The target is a stress-response A/B barrel domain-containing protein from Phycisphaerae, possibly one domain of it: MMNQSRTTWILMSLVATVLAVGCTPSRPARINHIVFFKLKNPEDRAELIADCDRDLAGIPGVTSYFCGIHGDYGRDIVDSNYDVGFYVGFETDEAYENYLTDPRHVAVVQKWKPRWEWIRIADVIDDSP

The starting nanobody, numbered sequentially along its chain, is: QVQLQESGGGLVQPGGSLRLSCAASGSIFRFFRMGWYRQDPGKGRELVALIYARGSTKYAGSVKGRFTISRDNAKNTVYLEMSSLKPEDTAVYYCNALRIDIYVRVTEFWGQGTQVTVSS

Co-folded model of the target and the binder:
Amino acid sequence: MMNQSRTTWILMSLVATVLAVGCTPSRPARINHIVFFKLKNPEDRAELIADCDRDLAGIPGVTSYFCGIHGDYGRDIVDSNYDVGFYVGFETDEAYENYLTDPRHVAVVQKWKPRWEWIRIADVIDDSP
Amino acid sequence: QVQLQESGGGLVQPGGSLRLSCAASGSIFRFFRMGWYRQDPGKGRELVALIYARGSTKYAGSVKGRFTISRDNAKNTVYLEMSSLKPEDTAVYYCNALRIDIYVRVTEFWGQGTQVTVSS
């Protein structure tokens, strides 16, 4: 009887210790390549997202990714004048350069260049420790 | 159009040091990845060192710890500090500049080369 109660107490202590470890969100990447697309035909949004999901997200060196449409939450200050928002993250300048010249990326750019009205690109460097 | 001019090559004894310079003209230097390559007669060019536009560097394994690449954007110049030189470092050294635009077009320029000879 006494050995079972000591074992139970030890297990409960280990579980409590593990649960005390914080769940701080991690930073997704050092180099954050963000693109907004305005399409000549907005009905093409789903096709662009599917192409990015299929061909870009898995390029070697991409460590984080999203692609989606504008989220309307009724806030006037939020820019809504684009069709698709796109993001890839990298850890090194070499990975970013390799992504840019990857045949999968070149093919997506060649297909979509005549179909976008404009793109806006921001590269955000997060050098936080 | 970018023009690249190397200087600082020459004859040096094993264990010696050299500083190569590459001056760029006619371009927006700060946007380029710069590099040094070297070539033995009859062989392809091999990478020695790269310095990216934001200042990160990459080195060939054979030169790590001995060579240092740096850039001075105010002078449009990239440098290769070479120390502990060995006979196998003997080659023509070429400066390289590369840029990728938003349409994924690669623009690349090469210098004329400078001879480095490491010999007793």

All structures and binding effects here are computational predictions, with no experimental measurement behind them.

What does Arg33→Thr + Arg54→Trp + Ser56→Tyr do to the nanobody? Predicted binding is far weaker. In the starting design, CDR1's Arg33 forms a salt bridge with target Glu97, while in CDR2, Arg54 rests against target Ile125 and Ser56 hydrogen-bonds to target Asp93. The variant has no reliable pose to inspect, but losing positive charge beside an acidic surface is a plausible cost. The starting design remains the parent sequence, the best so far, on which each round builds.

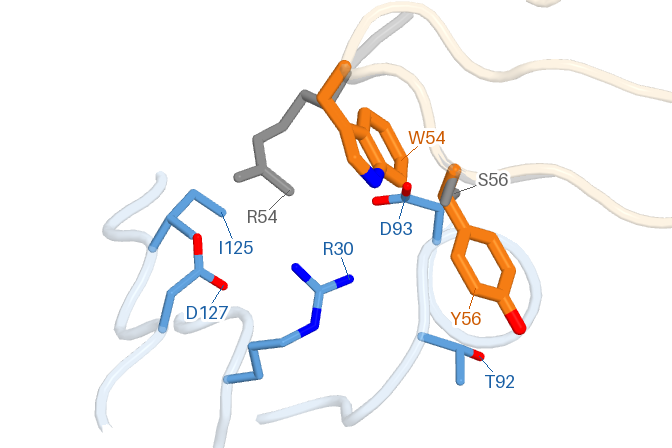
Arg54→Trp and Ser56→Tyr are laid onto the parent's pose near target Asp93, Ile125 and Asp127, with old side chains gray, new ones orange and target residues blue. These views use one predicted model apiece and draw its polar contacts as dashes; only those that persist from model to model count as bonds in the text.

How does Leu98→Lys + Val104→Gly + Arg105→Asp in CDR3 fare? The modelled interaction gets weaker. Val104 packs against target Val106 and Val109, whereas glycine only grazes target Leu100 and Val106. Binder positions 98 and 105 make little or no contact either way, so lost hydrophobic packing is the likeliest cause, although binder Tyr103 now reaches target Val109.

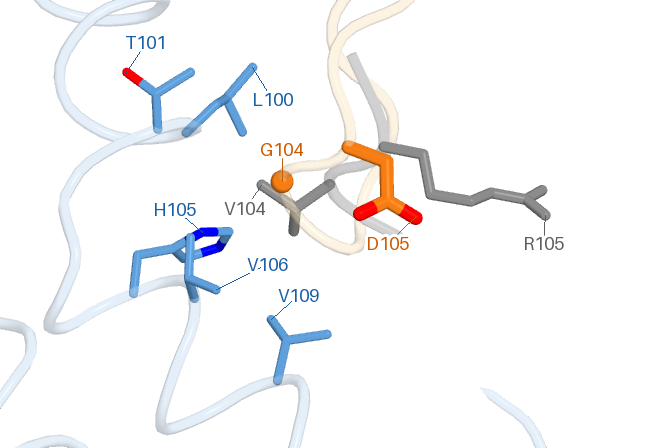
Val104→Gly and Arg105→Asp are shown with target Leu100, Val106 and Val109.

What follows from Tyr52→Asp + Arg54→Phe + Ile100→Val? Predicted affinity is much lower, and no dependable pose emerges. Tyr52 in CDR2 lies across target Asp93, Glu94 and Glu97, where an aspartate would probably be repelled. Ile100 in CDR3 packs against target Glu97, Leu100 and Thr101, so shortening it may also hurt, as may losing Arg54.

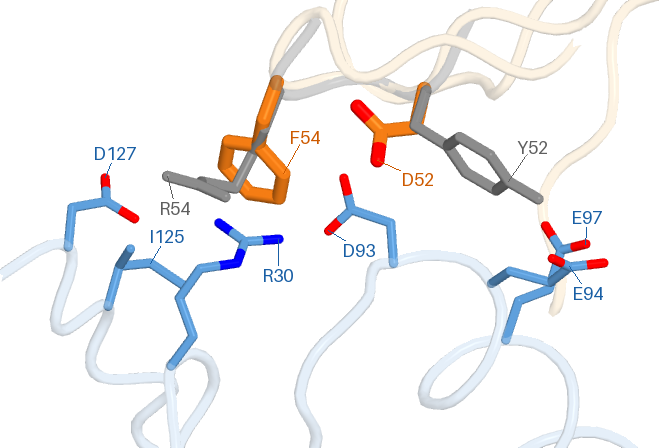
Arg54→Phe and Tyr52→Asp are overlaid on the parent's pose beside target Asp93, Glu94, Glu97 and Ile125.

Does Ser56→Thr + Lys58→Glu + Tyr103→Leu make a difference? Predicted binding is about the same, and the parent sequence stays. Threonine keeps the hydrogen bond to target Asp93, and leucine packs against target Lys113 as tyrosine does. In CDR2, Glu58 replaces a salt bridge to target Glu94 with a like-charge encounter, and binder Tyr52 loses its packing on Glu94 and Glu97. Either these losses are cheap or the other changes offset them.

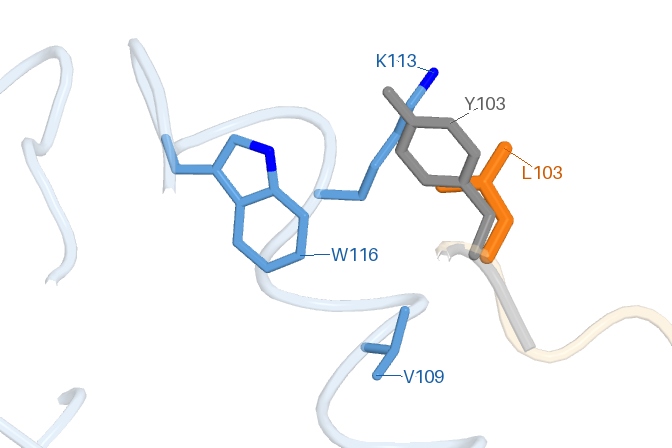
Tyr103→Leu is shown with target Val109, Lys113 and Trp116.

Where does Ile28→Thr + Val104→Gly + Thr107→Ser lead? The variant underperforms in silico. Binder positions 28 and 107 have no lasting contact, and Gly104 again merely brushes the target. Binder Ile102 and Tyr103 pick up target Lys113 and Val109 respectively, while Lys58 stops packing on target Glu94. The repeated decline with glycine suggests that position 104 needs a side chain.

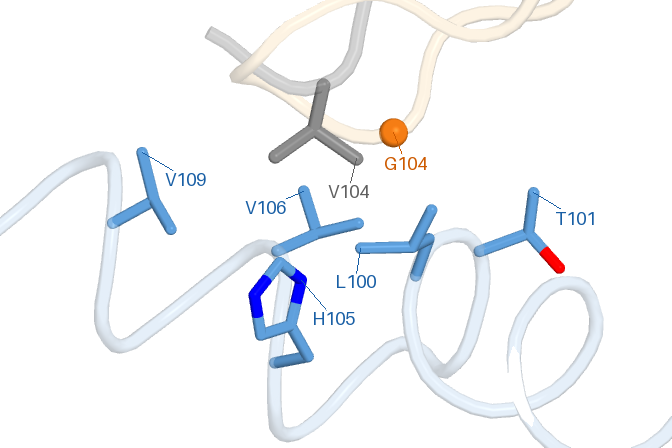
Val104→Gly is shown among target Leu100, Thr101, Val106 and Val109.

What about Ser56→Gly + Ile100→Thr + Tyr103→Trp? The combination is computed to be highly unfavorable. It removes the hydroxyl that bonds to target Asp93, puts a polar group by target Leu100 and enlarges the ring beside target Lys113. With the pose uncertain, these effects cannot be separated.

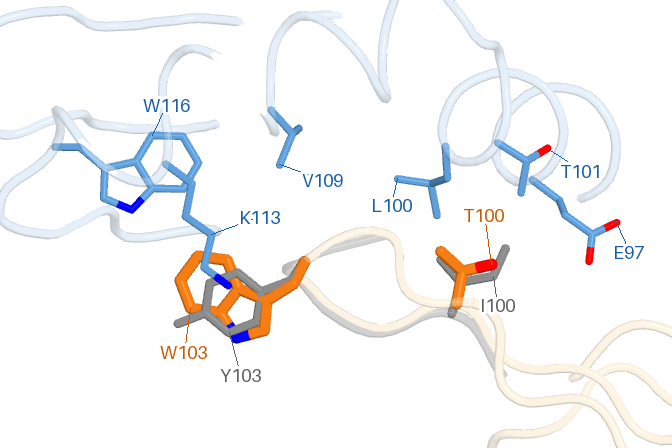
Tyr103→Trp and Ile100→Thr are shown with target Leu100, Thr101, Lys113 and Trp116.

How does Tyr52→Asp + Arg54→Gly + Tyr103→Phe compare with the parent sequence? The modelled interaction gets far weaker, with no convincing placement. Phenylalanine keeps a ring for target Lys113, so suspicion falls more on CDR2, where aspartate again faces acidic residues and glycine offers nothing to target Ile125.

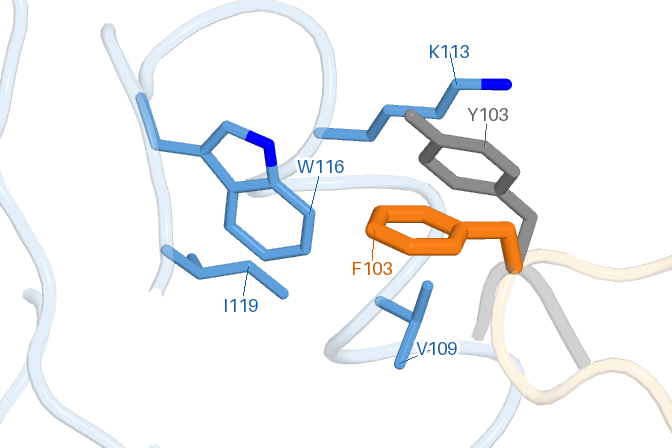
Tyr103→Phe is laid onto the parent's pose near target Val109, Lys113 and Trp116.

What is the effect of Arg33→Gln + Ile100→Val + Tyr103→Phe? Predicted affinity falls sharply, and the pose is unresolved. Glutamine cannot form Arg33's salt bridge with target Glu97. That is the most conspicuous chemical loss, although trimming binder positions 100 and 103 could contribute.

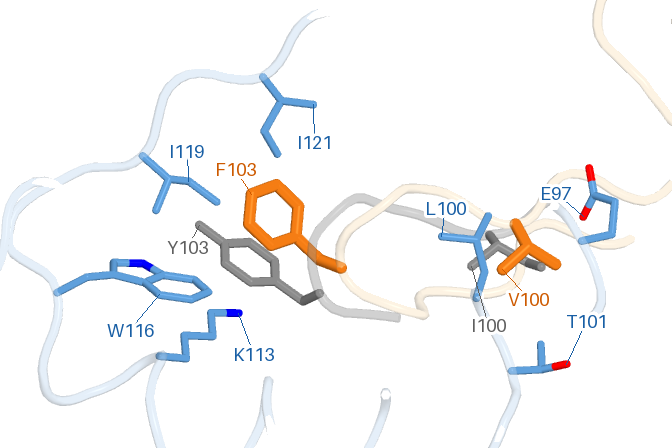
Ile100→Val and Tyr103→Phe are shown with target Glu97, Leu100 and Lys113.

What happens with Arg99→Glu + Val104→Pro + Thr107→Glu? Predicted binding is stronger, and this variant becomes the parent sequence. Pro104 keeps target Val109 and trades target Val106 for His105. Phe32 in CDR1 now packs against target Tyr96, Glu97 and Leu100, while binder Ile100 lets go of target Thr101. Neither new glutamate holds a contact, so they may act indirectly through loop shape or charge, and no single change can be credited.

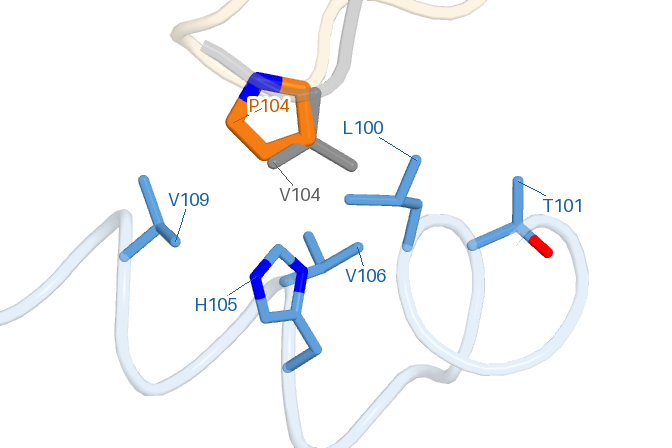
Val104→Pro is shown with target His105, Val106 and Val109.

How does the new parent sequence respond to Tyr52→Trp + Arg54→Lys + Leu98→Phe? It yields a variant that greatly underperforms in silico and has no trustworthy pose. In this parent, Tyr52 hydrogen-bonds to target Glu97, Leu98 packs on that same residue, and Arg54 forms a salt bridge with target Asp127 despite lying near target Arg30. Keeping a ring at 52 and a charge at 54 is not enough here, so exact shape may matter, or Phe98 may interfere.

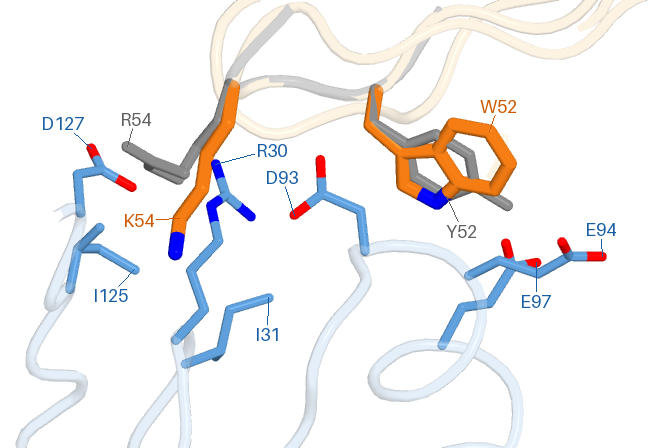
Tyr52→Trp and Arg54→Lys are overlaid on the parent's pose near target Arg30, Glu97, Ile125 and Asp127.

What comes of Pro104→Val + Arg105→Asn + Glu107→Thr? Predicted affinity is higher, and all of these changes carry forward into the parent sequence. The restored valine packs against target Leu100 as well as His105 and Val109, while binder Leu98 eases away from target Glu97. Binder positions 105 and 107 stay out of steady contact. Fuller hydrophobic packing may help, but the valine is not tested alone.

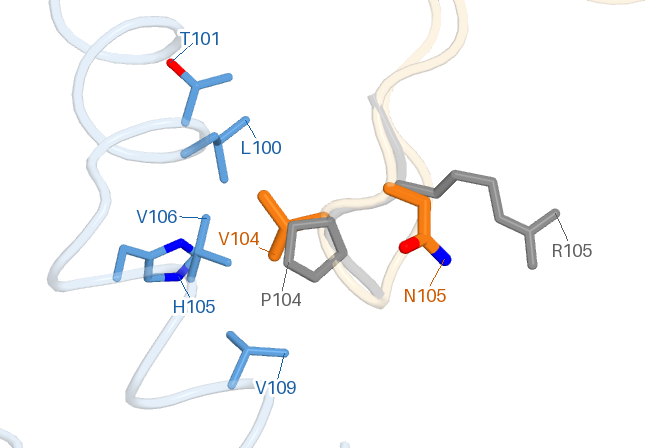
Pro104→Val and Arg105→Asn are shown with target Leu100, His105 and Val109.

How does Arg33→His + Tyr103→Ser + Val104→Leu turn out? It is computed to be unfavorable. Histidine has a hydrogen bond to target Glu97 in place of the salt bridge. Tyr103 packs against target Lys113 and Trp116 in this parent, whereas serine only hydrogen-bonds to Lys113. Leu104 exchanges target Leu100 for Val106. The new polar contacts apparently do not repay the lost charge pairing and packing.

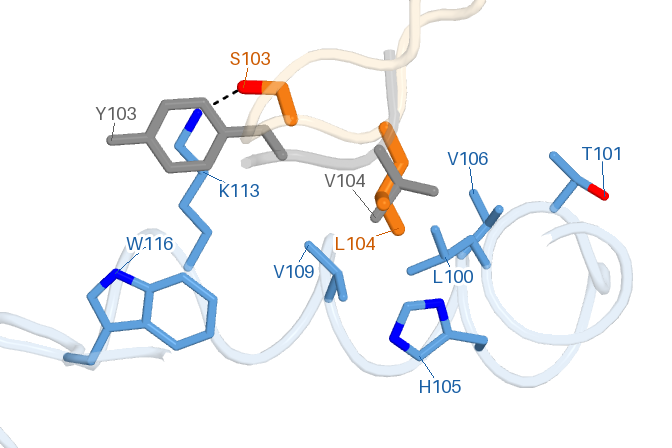
Val104→Leu and Tyr103→Ser are shown with target Leu100, Val106, Lys113 and Trp116.

And what of Arg33→His + Arg54→Asn + Val104→Leu? Predicted binding is much weaker, with no settled pose. Compared with the previous round, this variant keeps Tyr103 but gives up Arg54, which pairs with target Asp127 and rests on target Ile125. The steeper fall suggests that Arg54 matters, at least when Arg33 is also gone.

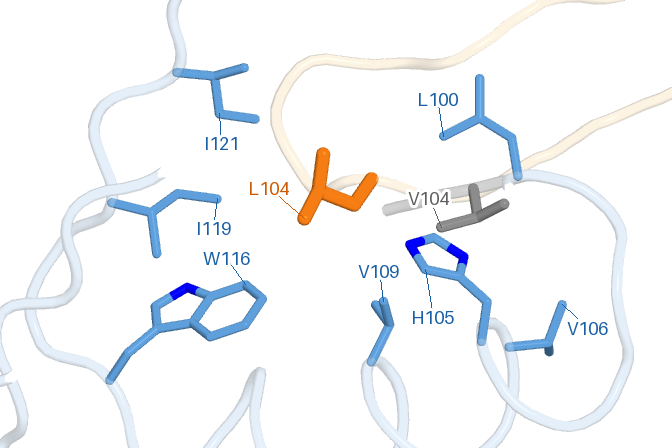
Val104→Leu is shown near target Leu100, His105 and Val109.

What does Ser56→Lys + Tyr103→Phe + Val104→Trp bring? The modelled interaction gets considerably weaker. Lys56 lies against target Asp93 without serine's hydrogen bond, and Phe103 keeps target Lys113 but loses Trp116. Trp104 leaves target Leu100 and extends to Trp116, Ile119 and Ile121. Reaching more hydrophobic surface does not rescue this design, perhaps because the large ring displaces its neighbor.

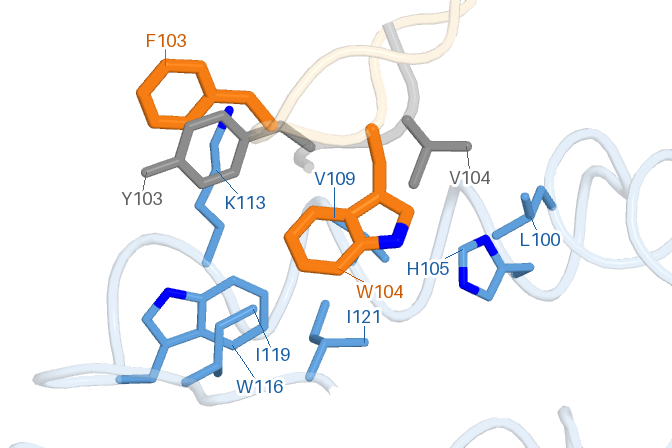
Val104→Trp and Tyr103→Phe are shown with target Lys113, Trp116, Ile119 and Ile121.

How does Ser56→Gly + Ile100→Met + Val104→Ile perform? Predicted affinity is lower. Gly56 still bonds to target Asp93, through its backbone, and Met100 still packs against target Leu100. Ile104 swaps target Val109 for Val106. Such modest differences do not clearly explain the decline.

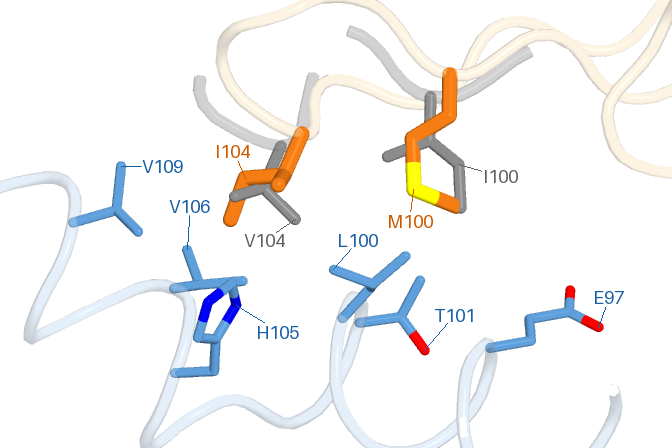
Val104→Ile and Ile100→Met are shown with target Leu100, His105, Val106 and Val109.

What results from Tyr52→Asp + Lys58→Ser + Leu98→Phe? The variant badly underperforms in silico and cannot be placed reliably. Leu98 scarcely meets the target, and Lys58's salt bridge to target Glu94 was lost earlier with little net effect. That leaves aspartate at 52, facing the target's acidic cluster, as the leading suspect, though Phe98 is not cleared.

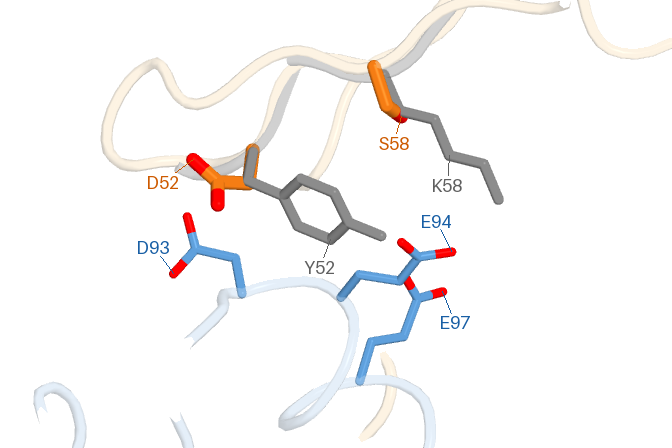
Tyr52→Asp and Lys58→Ser are laid onto the parent's pose beside target Asp93, Glu94 and Glu97.

Where does Phe32→Ser + Arg33→Ala + Tyr103→Ser leave the design? Predicted binding is far weaker, and the pose is indeterminate. The small side chains probably cannot replace Phe32's cover of target Tyr96, Glu97 and Leu100, Arg33's salt bridge to Glu97, or Tyr103's packing on target Lys113 and Trp116.

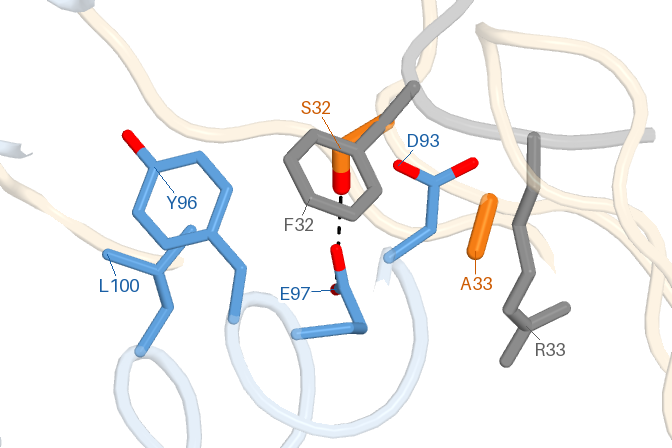
Phe32→Ser and Arg33→Ala are shown with target Tyr96, Glu97 and Leu100.

What does Phe32→Leu + Tyr52→Thr + Leu98→Phe do? It is computed to be strongly unfavorable, and the nanobody shifts on the target. Leu32 loses target Tyr96, Thr52 stays against the acidic cluster without the hydrogen bond to target Glu97, and Phe98 meets target Thr101. Binder Arg33 trades its salt bridge for hydrogen bonds to Glu97 and Thr101, Arg54 loses its bridge to target Asp127, and Lys58 stops packing on target Glu94. The original rings may help hold the orientation that those charged contacts need.

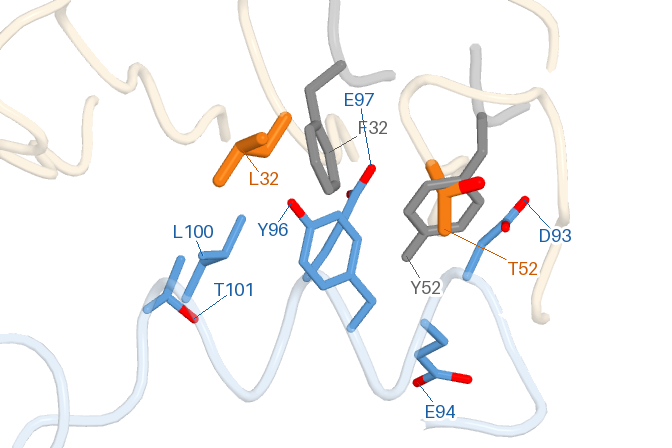
Tyr52→Thr and Phe32→Leu are shown with target Asp93, Glu94, Tyr96 and Glu97.

The best design overall is the parent sequence from the eleventh round: QVQLQESGGGLVQPGGSLRLSCAASGSIFRFFRMGWYRQDPGKGRELVALIYARGSTKYAGSVKGRFTISRDNAKNTVYLEMSSLKPEDTAVYYCNALEIDIYVNVTEFWGQGTQVTVSS

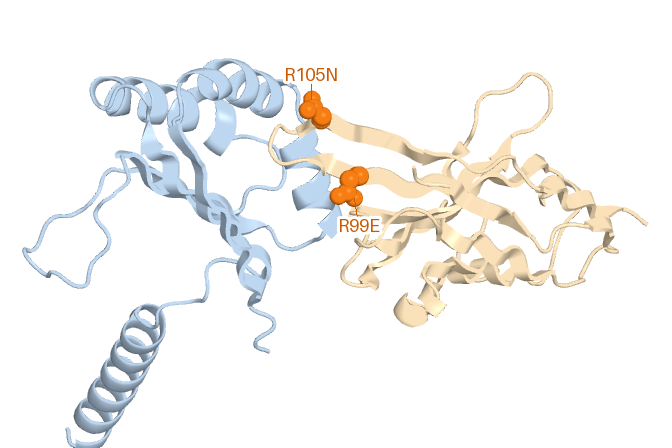
The whole final complex is shown with the target pale blue, the binder pale orange and side chains that differ from the start as orange spheres.

Its predicted binding is far stronger than the starting design's, and its interface is modelled with confidence. Yet it differs only by Arg99→Glu + Arg105→Asn, and neither position contacts the target steadily. Removing these CDR3 arginines presumably helps indirectly, by a route the contacts do not reveal.

On this target, the predictions favor positive and hydrogen-bonding side chains against the acidic residues: binder Arg33 for target Glu97, Arg54 for Asp127 and Ile125, Tyr52 across Asp93, Glu94 and Glu97, and a small hydroxyl at 56 for Asp93. Binder Lys58 pairs with target Glu94 but appears more negotiable. For the adjoining hydrophobic surface they favor binder Phe32 over target Tyr96 and Leu100, Ile100 against Leu100, a compact valine at 104 among Leu100, His105 and Val109, and a sizeable side chain such as Tyr103 beside Lys113 and Trp116. They disfavor replacing Arg33 or Arg54, an acid at 52, phenylalanine at 98, and glycine or anything bulkier than valine at 104, although each of these is seen only alongside other changes.